User: An arginine at the very start of my target, a UspA family universal stress protein from Negativicoccus succinicivorans, borders a hydrophobic strand and helix. I have a 63-residue minibinder for that site.

Target: MRYQTILVALDGSDHAQLALEAAVTLAEKFGSRLILTHIMDIQYFTTAWFEPPRTRSEADDRVDYKPDTEAKLKETTDYQREFGRRILATAKDHVPAGIDYEIAYTVGSPREDLLKMADTYKADLIVMGSRGMGTLASMLVGSVSSYVVQHAEVPVLVIKQ

Starting binder: NDDDDYLPVMILFVRPNSDEYLEIAREFLDFFIEILKKSGGKYKIKVEIKNDILKLEIRRLKQ

Folding the sequences together gives this model.
């Protein structure tokens, strides 16, 4: 049976919401279960630690990195976990009763870890938006969707709307 | 150009790594047509193969 397991990539963007709606419609037609997937980008967990000073005097302001850096990282991590939780909670509310679903999330690289999740859950279709939260509006396809299309072993449905 | 008046709505990508890729494309085309009949509007369907990937694209006339 084709399309038994549909993986949906969710990142809180409008295009991901459209992708979820398409995946629900497909699951209604084919009797599929959904894997509601969110990858918390590891770069949000590390970027604040590695940005260098931009002015000549910034070195004086950052003599001690440890306490401020650790507090900032914890705050960023807590925010990203709550953001991911809200994305998945909202997605669950859009899945009609009678459609089976499972929640899948991790911290990692969205490009690579979406493919690993599809493999882990035995997905036979990936549904995603053409652009994510950080994609420029002038771009036709975001870097995550381009990478997934180029490397996936299963069909990929991209929603552009 | 005619293509400038139509915007992509959704795109299916199927890698021809099995003999079933054309049947997969047909199943999605039938699904898309079913939806499009209900929504109204004018649509174009574009099919091409580039870099060993079949691309089935549904485009809608700008409103």
């Amino acid at each position: 049976m084709r399309y038994q397991t549909i993986l949906v990539a969710l990142d809180g963007s409008d295009h991901a919401q459209l992708a979820l709606e398409a995946a629900v419609t497909l699951a209604e037609k084919f009797g599929s279960r959904l894997i509601l997937t969110h990858i918390m980008d590891i770069q949000y967990f590390t970027t604040a630690w590695f940005e260098p000073p931009r002015t000549r005097s910034e070195a004086d302001d950052r003599v001690d990195y440890k306490p401020d850096t650790e507090a900032k990282l914890k705050e960023t991590t807590d925010y990203q976990r709550e953001f991911g939780r809200r994305i998945l909670a909202t997605a669950k509310d859009h899945v009609p009763a009678g459609i089976d679903y499972e929640i899948a999330y991790t911290v990692g690289s969205p490009r690579e870890d979406l493919l690993k999740m599809a493999d882990t859950y035995k997905a036979d279709l990936i549904v995603m938006g053409s652009r994510g939260m950080g994609t420029l509006a002038s771009m036709l396809v975001g870097s995550v969707s381009s990478y997934v299309v180029q490397h996936a072993e299963v069909p990929v449905l991209v929603i552009k709307q | 150009n005619d293509d400038d008046d139509y915007l992509p709505v959704m795109i299916l990508f199927v890698r021809p790594n099995s003999d079933e890729y054309l049947e997969i494309a047909r199943e999605f085309l039938d699904f898309f047509i079913e939806i499009l009949k209900k929504s109204g509007g004018k649509y174009k369907i574009k099919v091409e193969i580039k870099n060993d990937i079949l691309k089935l694209e549904i485009r809608r006339l700008k409103q």

How does it sit?

Expert: All structures and binding effects here are computed, with nothing measured. The binder's first strand pairs with target V156–K160, and its helix lies across target R2, Y3, L26 and K29. Residues are the binder's unless I say target. The starting design is the current lead, and each variant builds on the lead of the moment.

User: How does L12I/E27F/F31Y affect the bound state?

Expert: It is predicted to be greatly destabilised. In the lead, L12 meets target L157, E27 pairs with target R2, and F31 covers target T25, L26 and K29. Phenylalanine cannot replace that salt bridge, but the variant's placement is too uncertain to assign blame.

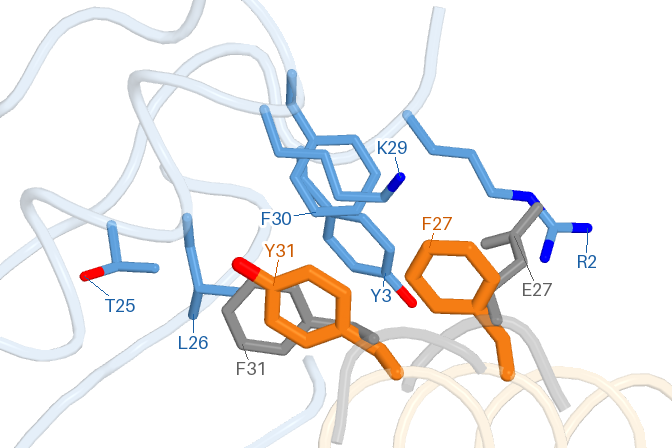
F31Y and E27F near target R2, Y3, L26 and K29, with old side chains gray, new ones orange and target residues blue. These views use one predicted model apiece and draw its polar contacts as dashes; only those that persist from model to model count as bonds in the text.

User: Does L12Y/V14P/F31M improve recognition?

Expert: No, predicted recognition worsens sharply, with no reliable docking. V14 normally rests on target P155. Proline there removes a backbone NH and may distort the pairing strand.

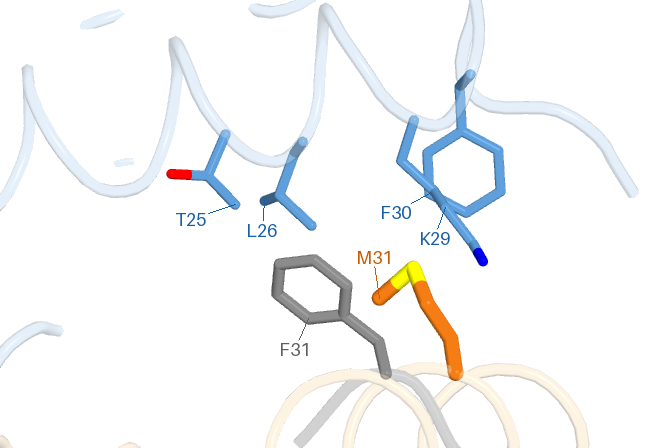
F31M beside target T25, L26, K29 and F30.

User: Which should bind more strongly, P8D/M10S/F32I or the current lead?

Expert: The lead, by prediction. D8 loses proline's snug fit against target K160, and helix residue I32 lacks phenylalanine's contact with target L157. S10, like methionine, only skims the target strand.

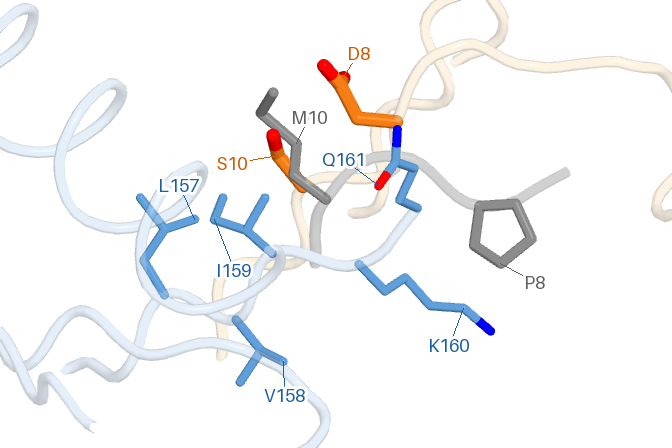
M10S and P8D along target L157–Q161.

User: Does R15W/E27K/I53L leave affinity intact?

Expert: No, computed affinity drops steeply. Loop residue R15 hydrogen-bonds to the backbone of target V149, Q150 and A152, where a helix ends; tryptophan keeps only the V149 bond. K27 gives up the salt bridge to target R2, while L53 stays peripheral.

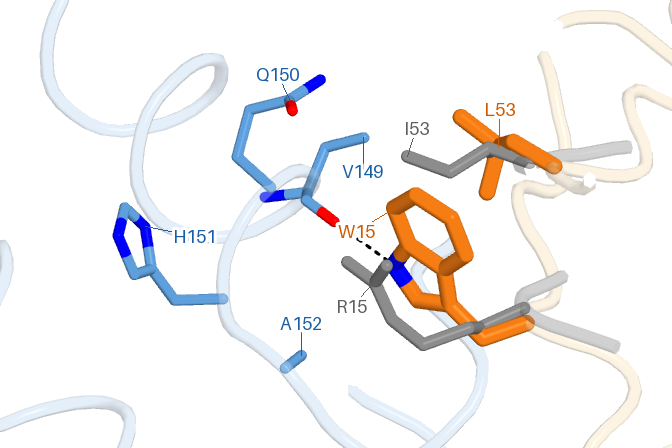
R15W and I53L near target V149–A152.

User: With I11M/E20W/E34T, does the binder hold on differently?

Expert: Yes, it is predicted to lose hold. M11 keeps the backbone bond to target V158 and reaches target L140. But salt bridges from E20 to target R2 and E34 to target K29 vanish, perhaps outweighing that gain.

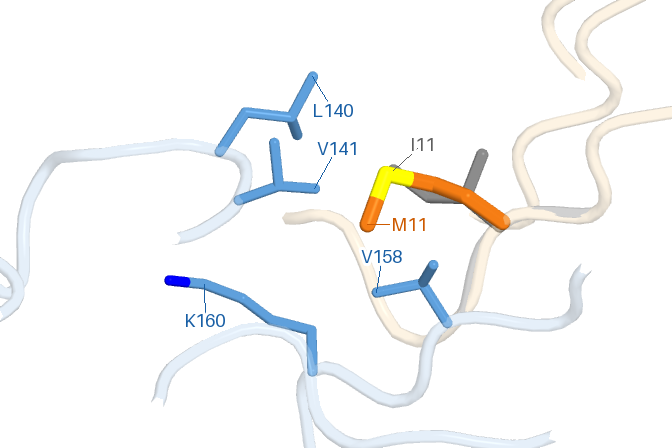
I11M beside target L140, V158 and K160.

User: What affinity change is expected for R15M/I24L/F32L?

Expert: A large predicted decrease. Methionine cannot donate arginine's hydrogen bonds and only brushes target A152. L32 loses target L157, although L24 adds contact with target Y3.

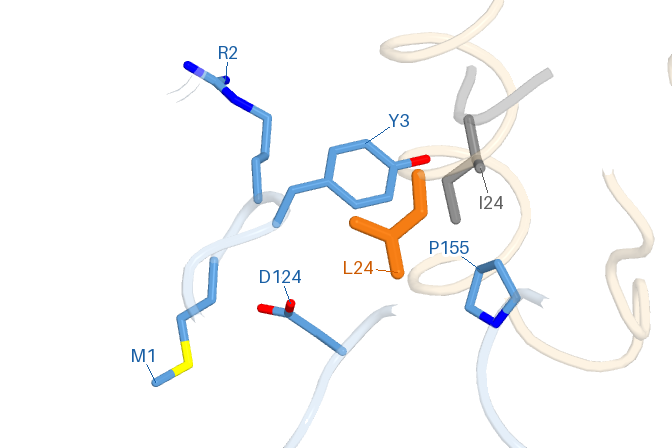
I24L beside target R2, Y3 and P155.

User: What does E27D/K38D/S39E do to the bound state?

Expert: It is predicted to be stabilised, making this the current lead. The shorter D27 keeps its bonds to target R2 and Y3 and now nestles against that tyrosine, as does I24. D38 and E39 make no lasting contact, though their charge may suit this basic site. No mutation earns the credit alone.

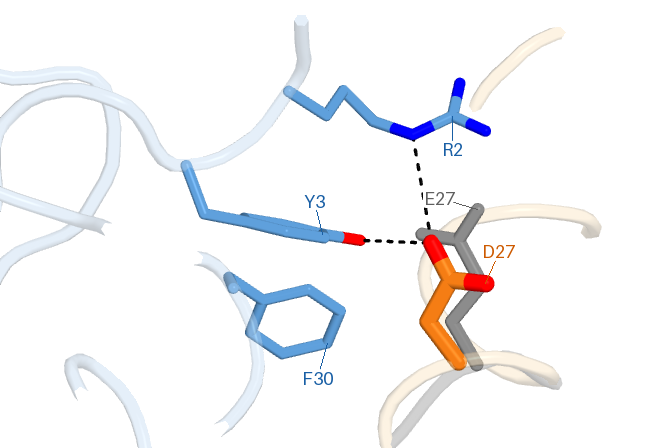
E27D beside target R2, Y3 and F30.

User: Is recognition better with R15Y/E20Q/F32W?

Expert: No, it worsens in the model. Y15 bonds to the backbone of target V149 and Q150 but loses A152. Q20 trades a faint contact with target R2 for one with target D124, and bulky W32 loses target L157.

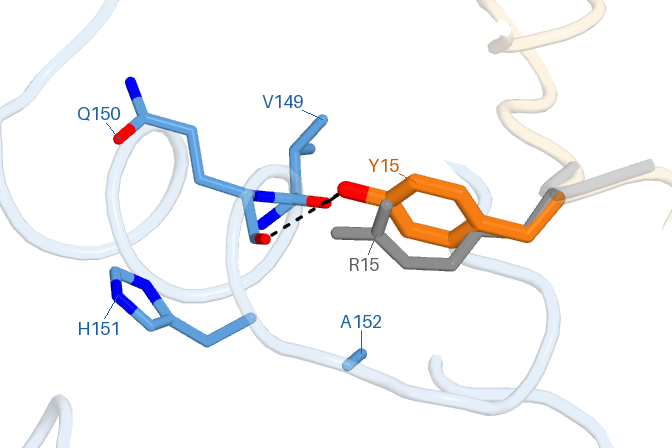
R15Y beside target V149–A152.

User: How does M10L/F32Q/E57L compare with the current lead?

Expert: The lead is predicted to bind far more strongly, and the variant cannot be placed reliably. M10 lay against target I159, F32 against target L157, and E57 had no steady partner. Polar glutamine may suit that hydrophobic surface poorly.

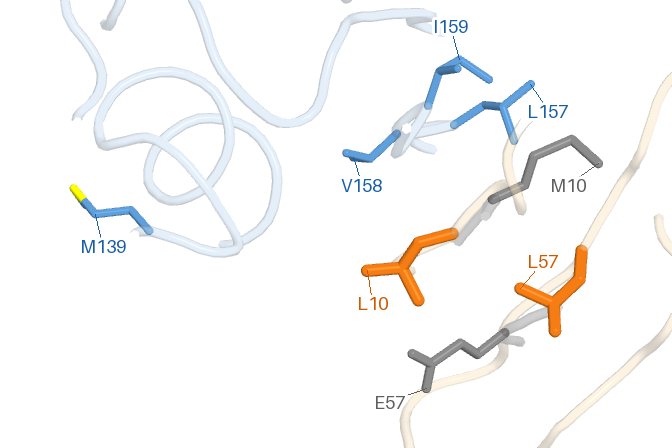
M10L and E57L near target M139 and L157–I159.

User: Does affinity survive M10A/F13Y/F31K?

Expert: Predicted affinity actually increases, and this becomes the current lead. A10 only grazes the target strand. Y13 loses target L140 but keeps V149, V158 and the backbone bond to V156. K31 leaves phenylalanine's patch for target F30. These contacts do not readily explain the gain.

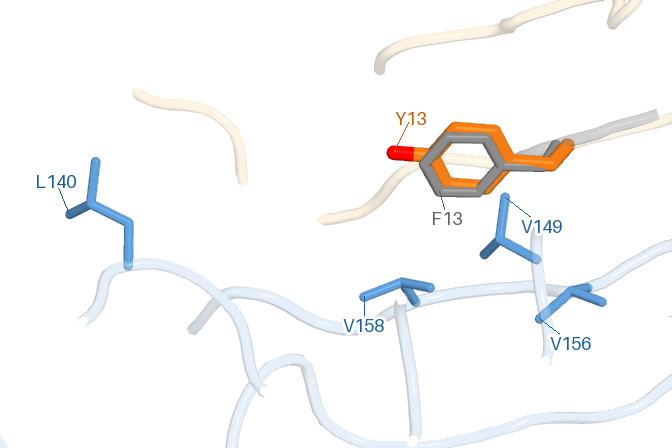
F13Y beside target L140, V149, V156 and V158.

User: Does P8A/R15L/I24S change the binder's grip?

Expert: Yes, its modelled grip is much weaker. L15 rests on target A152 without any of arginine's backbone bonds, a plausible cause. S24 adds a hydrogen bond to target Y3, and position 8 remains marginal.

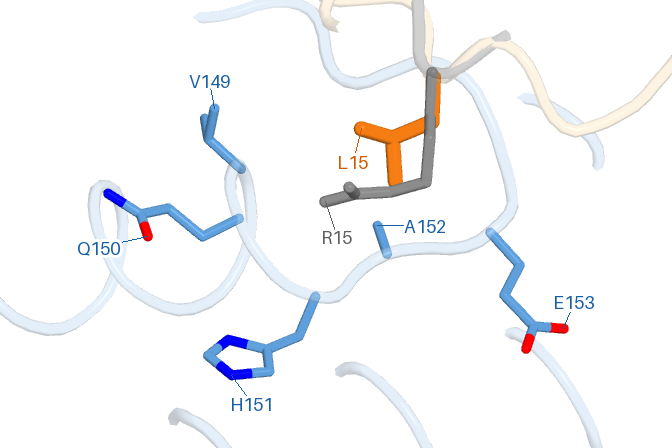
R15L beside target V149–E153.

User: What should L7E/N17T/I53R do to affinity?

Expert: A decrease is expected. E7 bonds to target Q161 and R53 leans on target V149, but T17 loses asparagine's hydrogen bonds to target E153. The unchanged R15 also loses its backbone bonds, suggesting a disturbed loop.

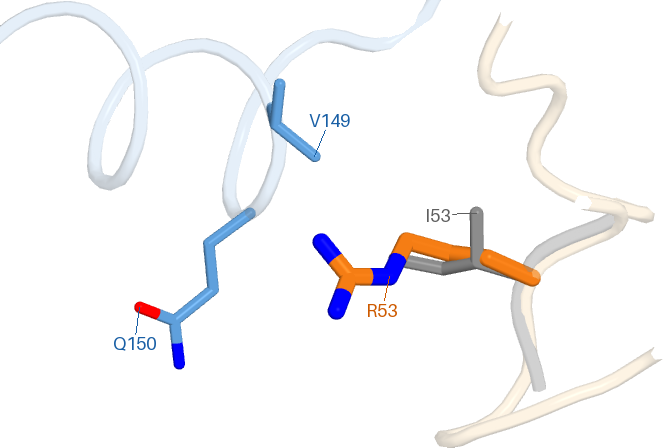
I53R near target V149 and Q150.

User: How does the bound state respond to L7F/D27N/F28R?

Expert: It is heavily destabilised in the prediction. F28 sat among target Y3, L26, F30 and L157; arginine shifts toward target R2 and P155, probably because that hydrophobic hollow disfavors charge. Neutral N27 loses the salt bridge to target R2, while F7 gains contact with target Q161.

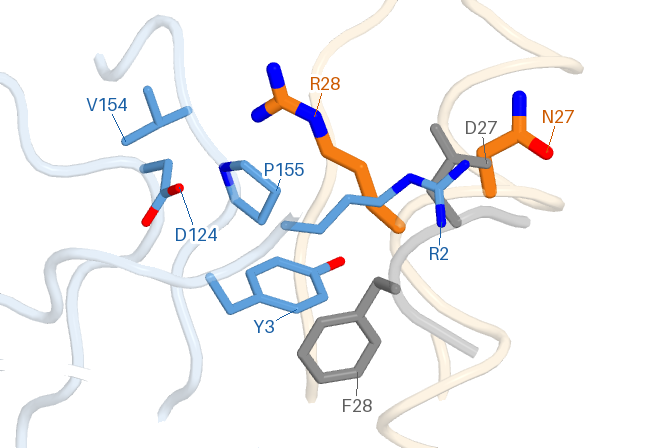
F28R and D27N near target R2, Y3 and P155, with the old binder laid onto the new pose.

User: Does L12V/A25L/F28L sharpen recognition?

Expert: No, computed recognition is much poorer. The shorter V12 hardly reaches target L157, and L28 swaps it for target L125, so the hollow may be less well filled. L25, like alanine, just brushes target Y3, and D38 loses the lead's salt bridge to target K29.

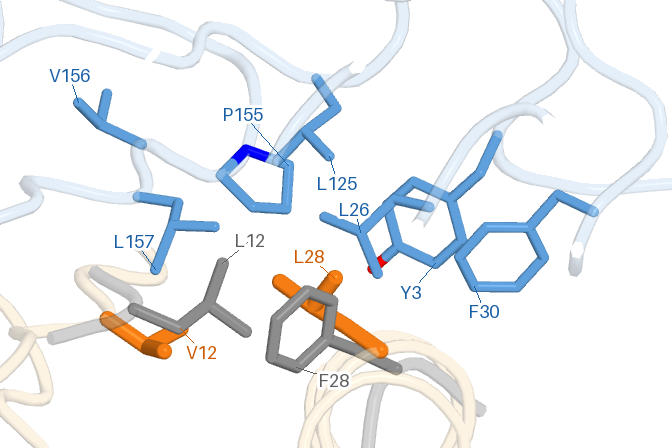
F28L and L12V among target Y3, L26, F30, L125 and L157.

User: Which is stronger, I11A/E20D/E23R or the current lead?

Expert: The lead is predicted to be stronger. A11 keeps the backbone bond to target V158, and D20 still pairs with target R2. R23, however, replaces a salt bridge to that arginine with a like charge, probably repelling it.

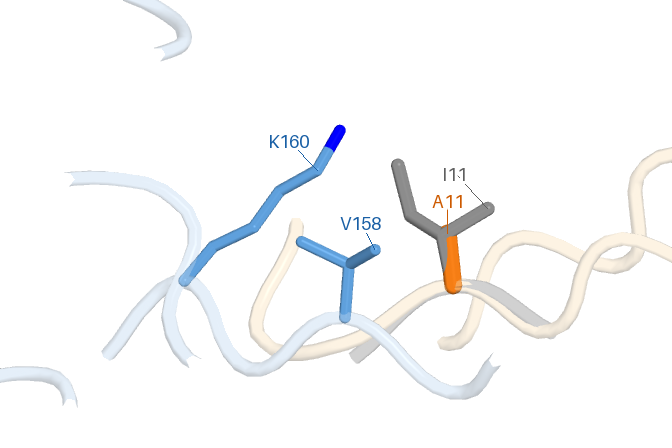
I11A beside target V158 and K160.

User: Is affinity preserved with A10P/L12M/D38L?

Expert: No, predicted affinity falls sharply. M12 keeps target L157 and adds L125, but L38 loses the salt bridge to target K29. P10 still only skims the target and may strain the pairing strand.

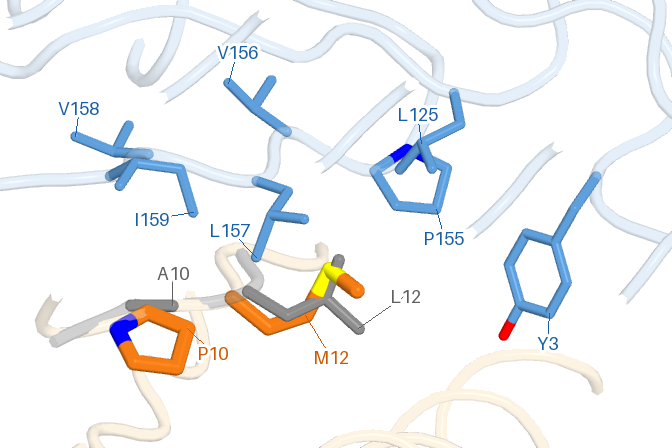
L12M and A10P near target L125 and P155–I159.

User: Which design comes out best, and what does this target want?

Expert: The best predicted design carries M10A/F13Y/E27D/F31K/K38D/S39E, and its interface is modelled with confidence.

Final binder: NDDDDYLPVAILYVRPNSDEYLEIARDFLDKFIEILKDEGGKYKIKVEIKNDILKLEIRRLKQ

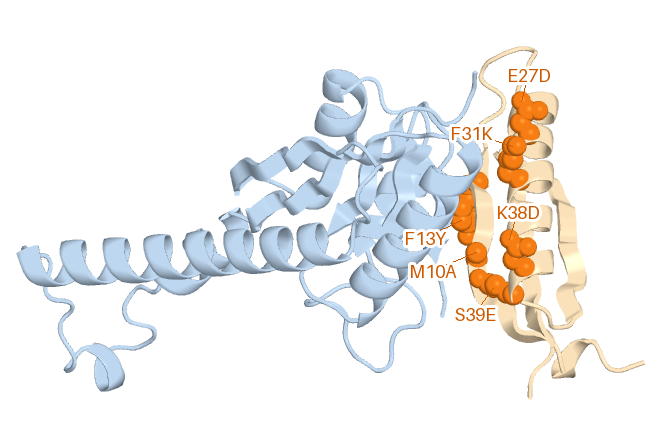
The final complex, with the target pale blue, the binder pale orange and side chains that differ from the start as orange spheres.

Mutations always came in groups, so individual preferences are inferences. The predictions favor a strand whose V9, I11 and Y13 backbones pair with target K160, V158 and V156, with an aromatic at 13 covering target V149. They favor hydrophobic L12 and F28 against target L157, V14 on target P155, and F32 and I35 over target L26.

Around that core, they favor R15 bonding to the target's V149, Q150 and A152 backbone, N17 bonding to target E153, acids at 20, 23 and 27 around target R2, and D38 facing target K29. Position 10 can be small, and 31 need not be aromatic.

They argue against proline at 10 or 14, positive charges facing target R2, removing the interface acids, and replacing L12, R15, F28 or F32.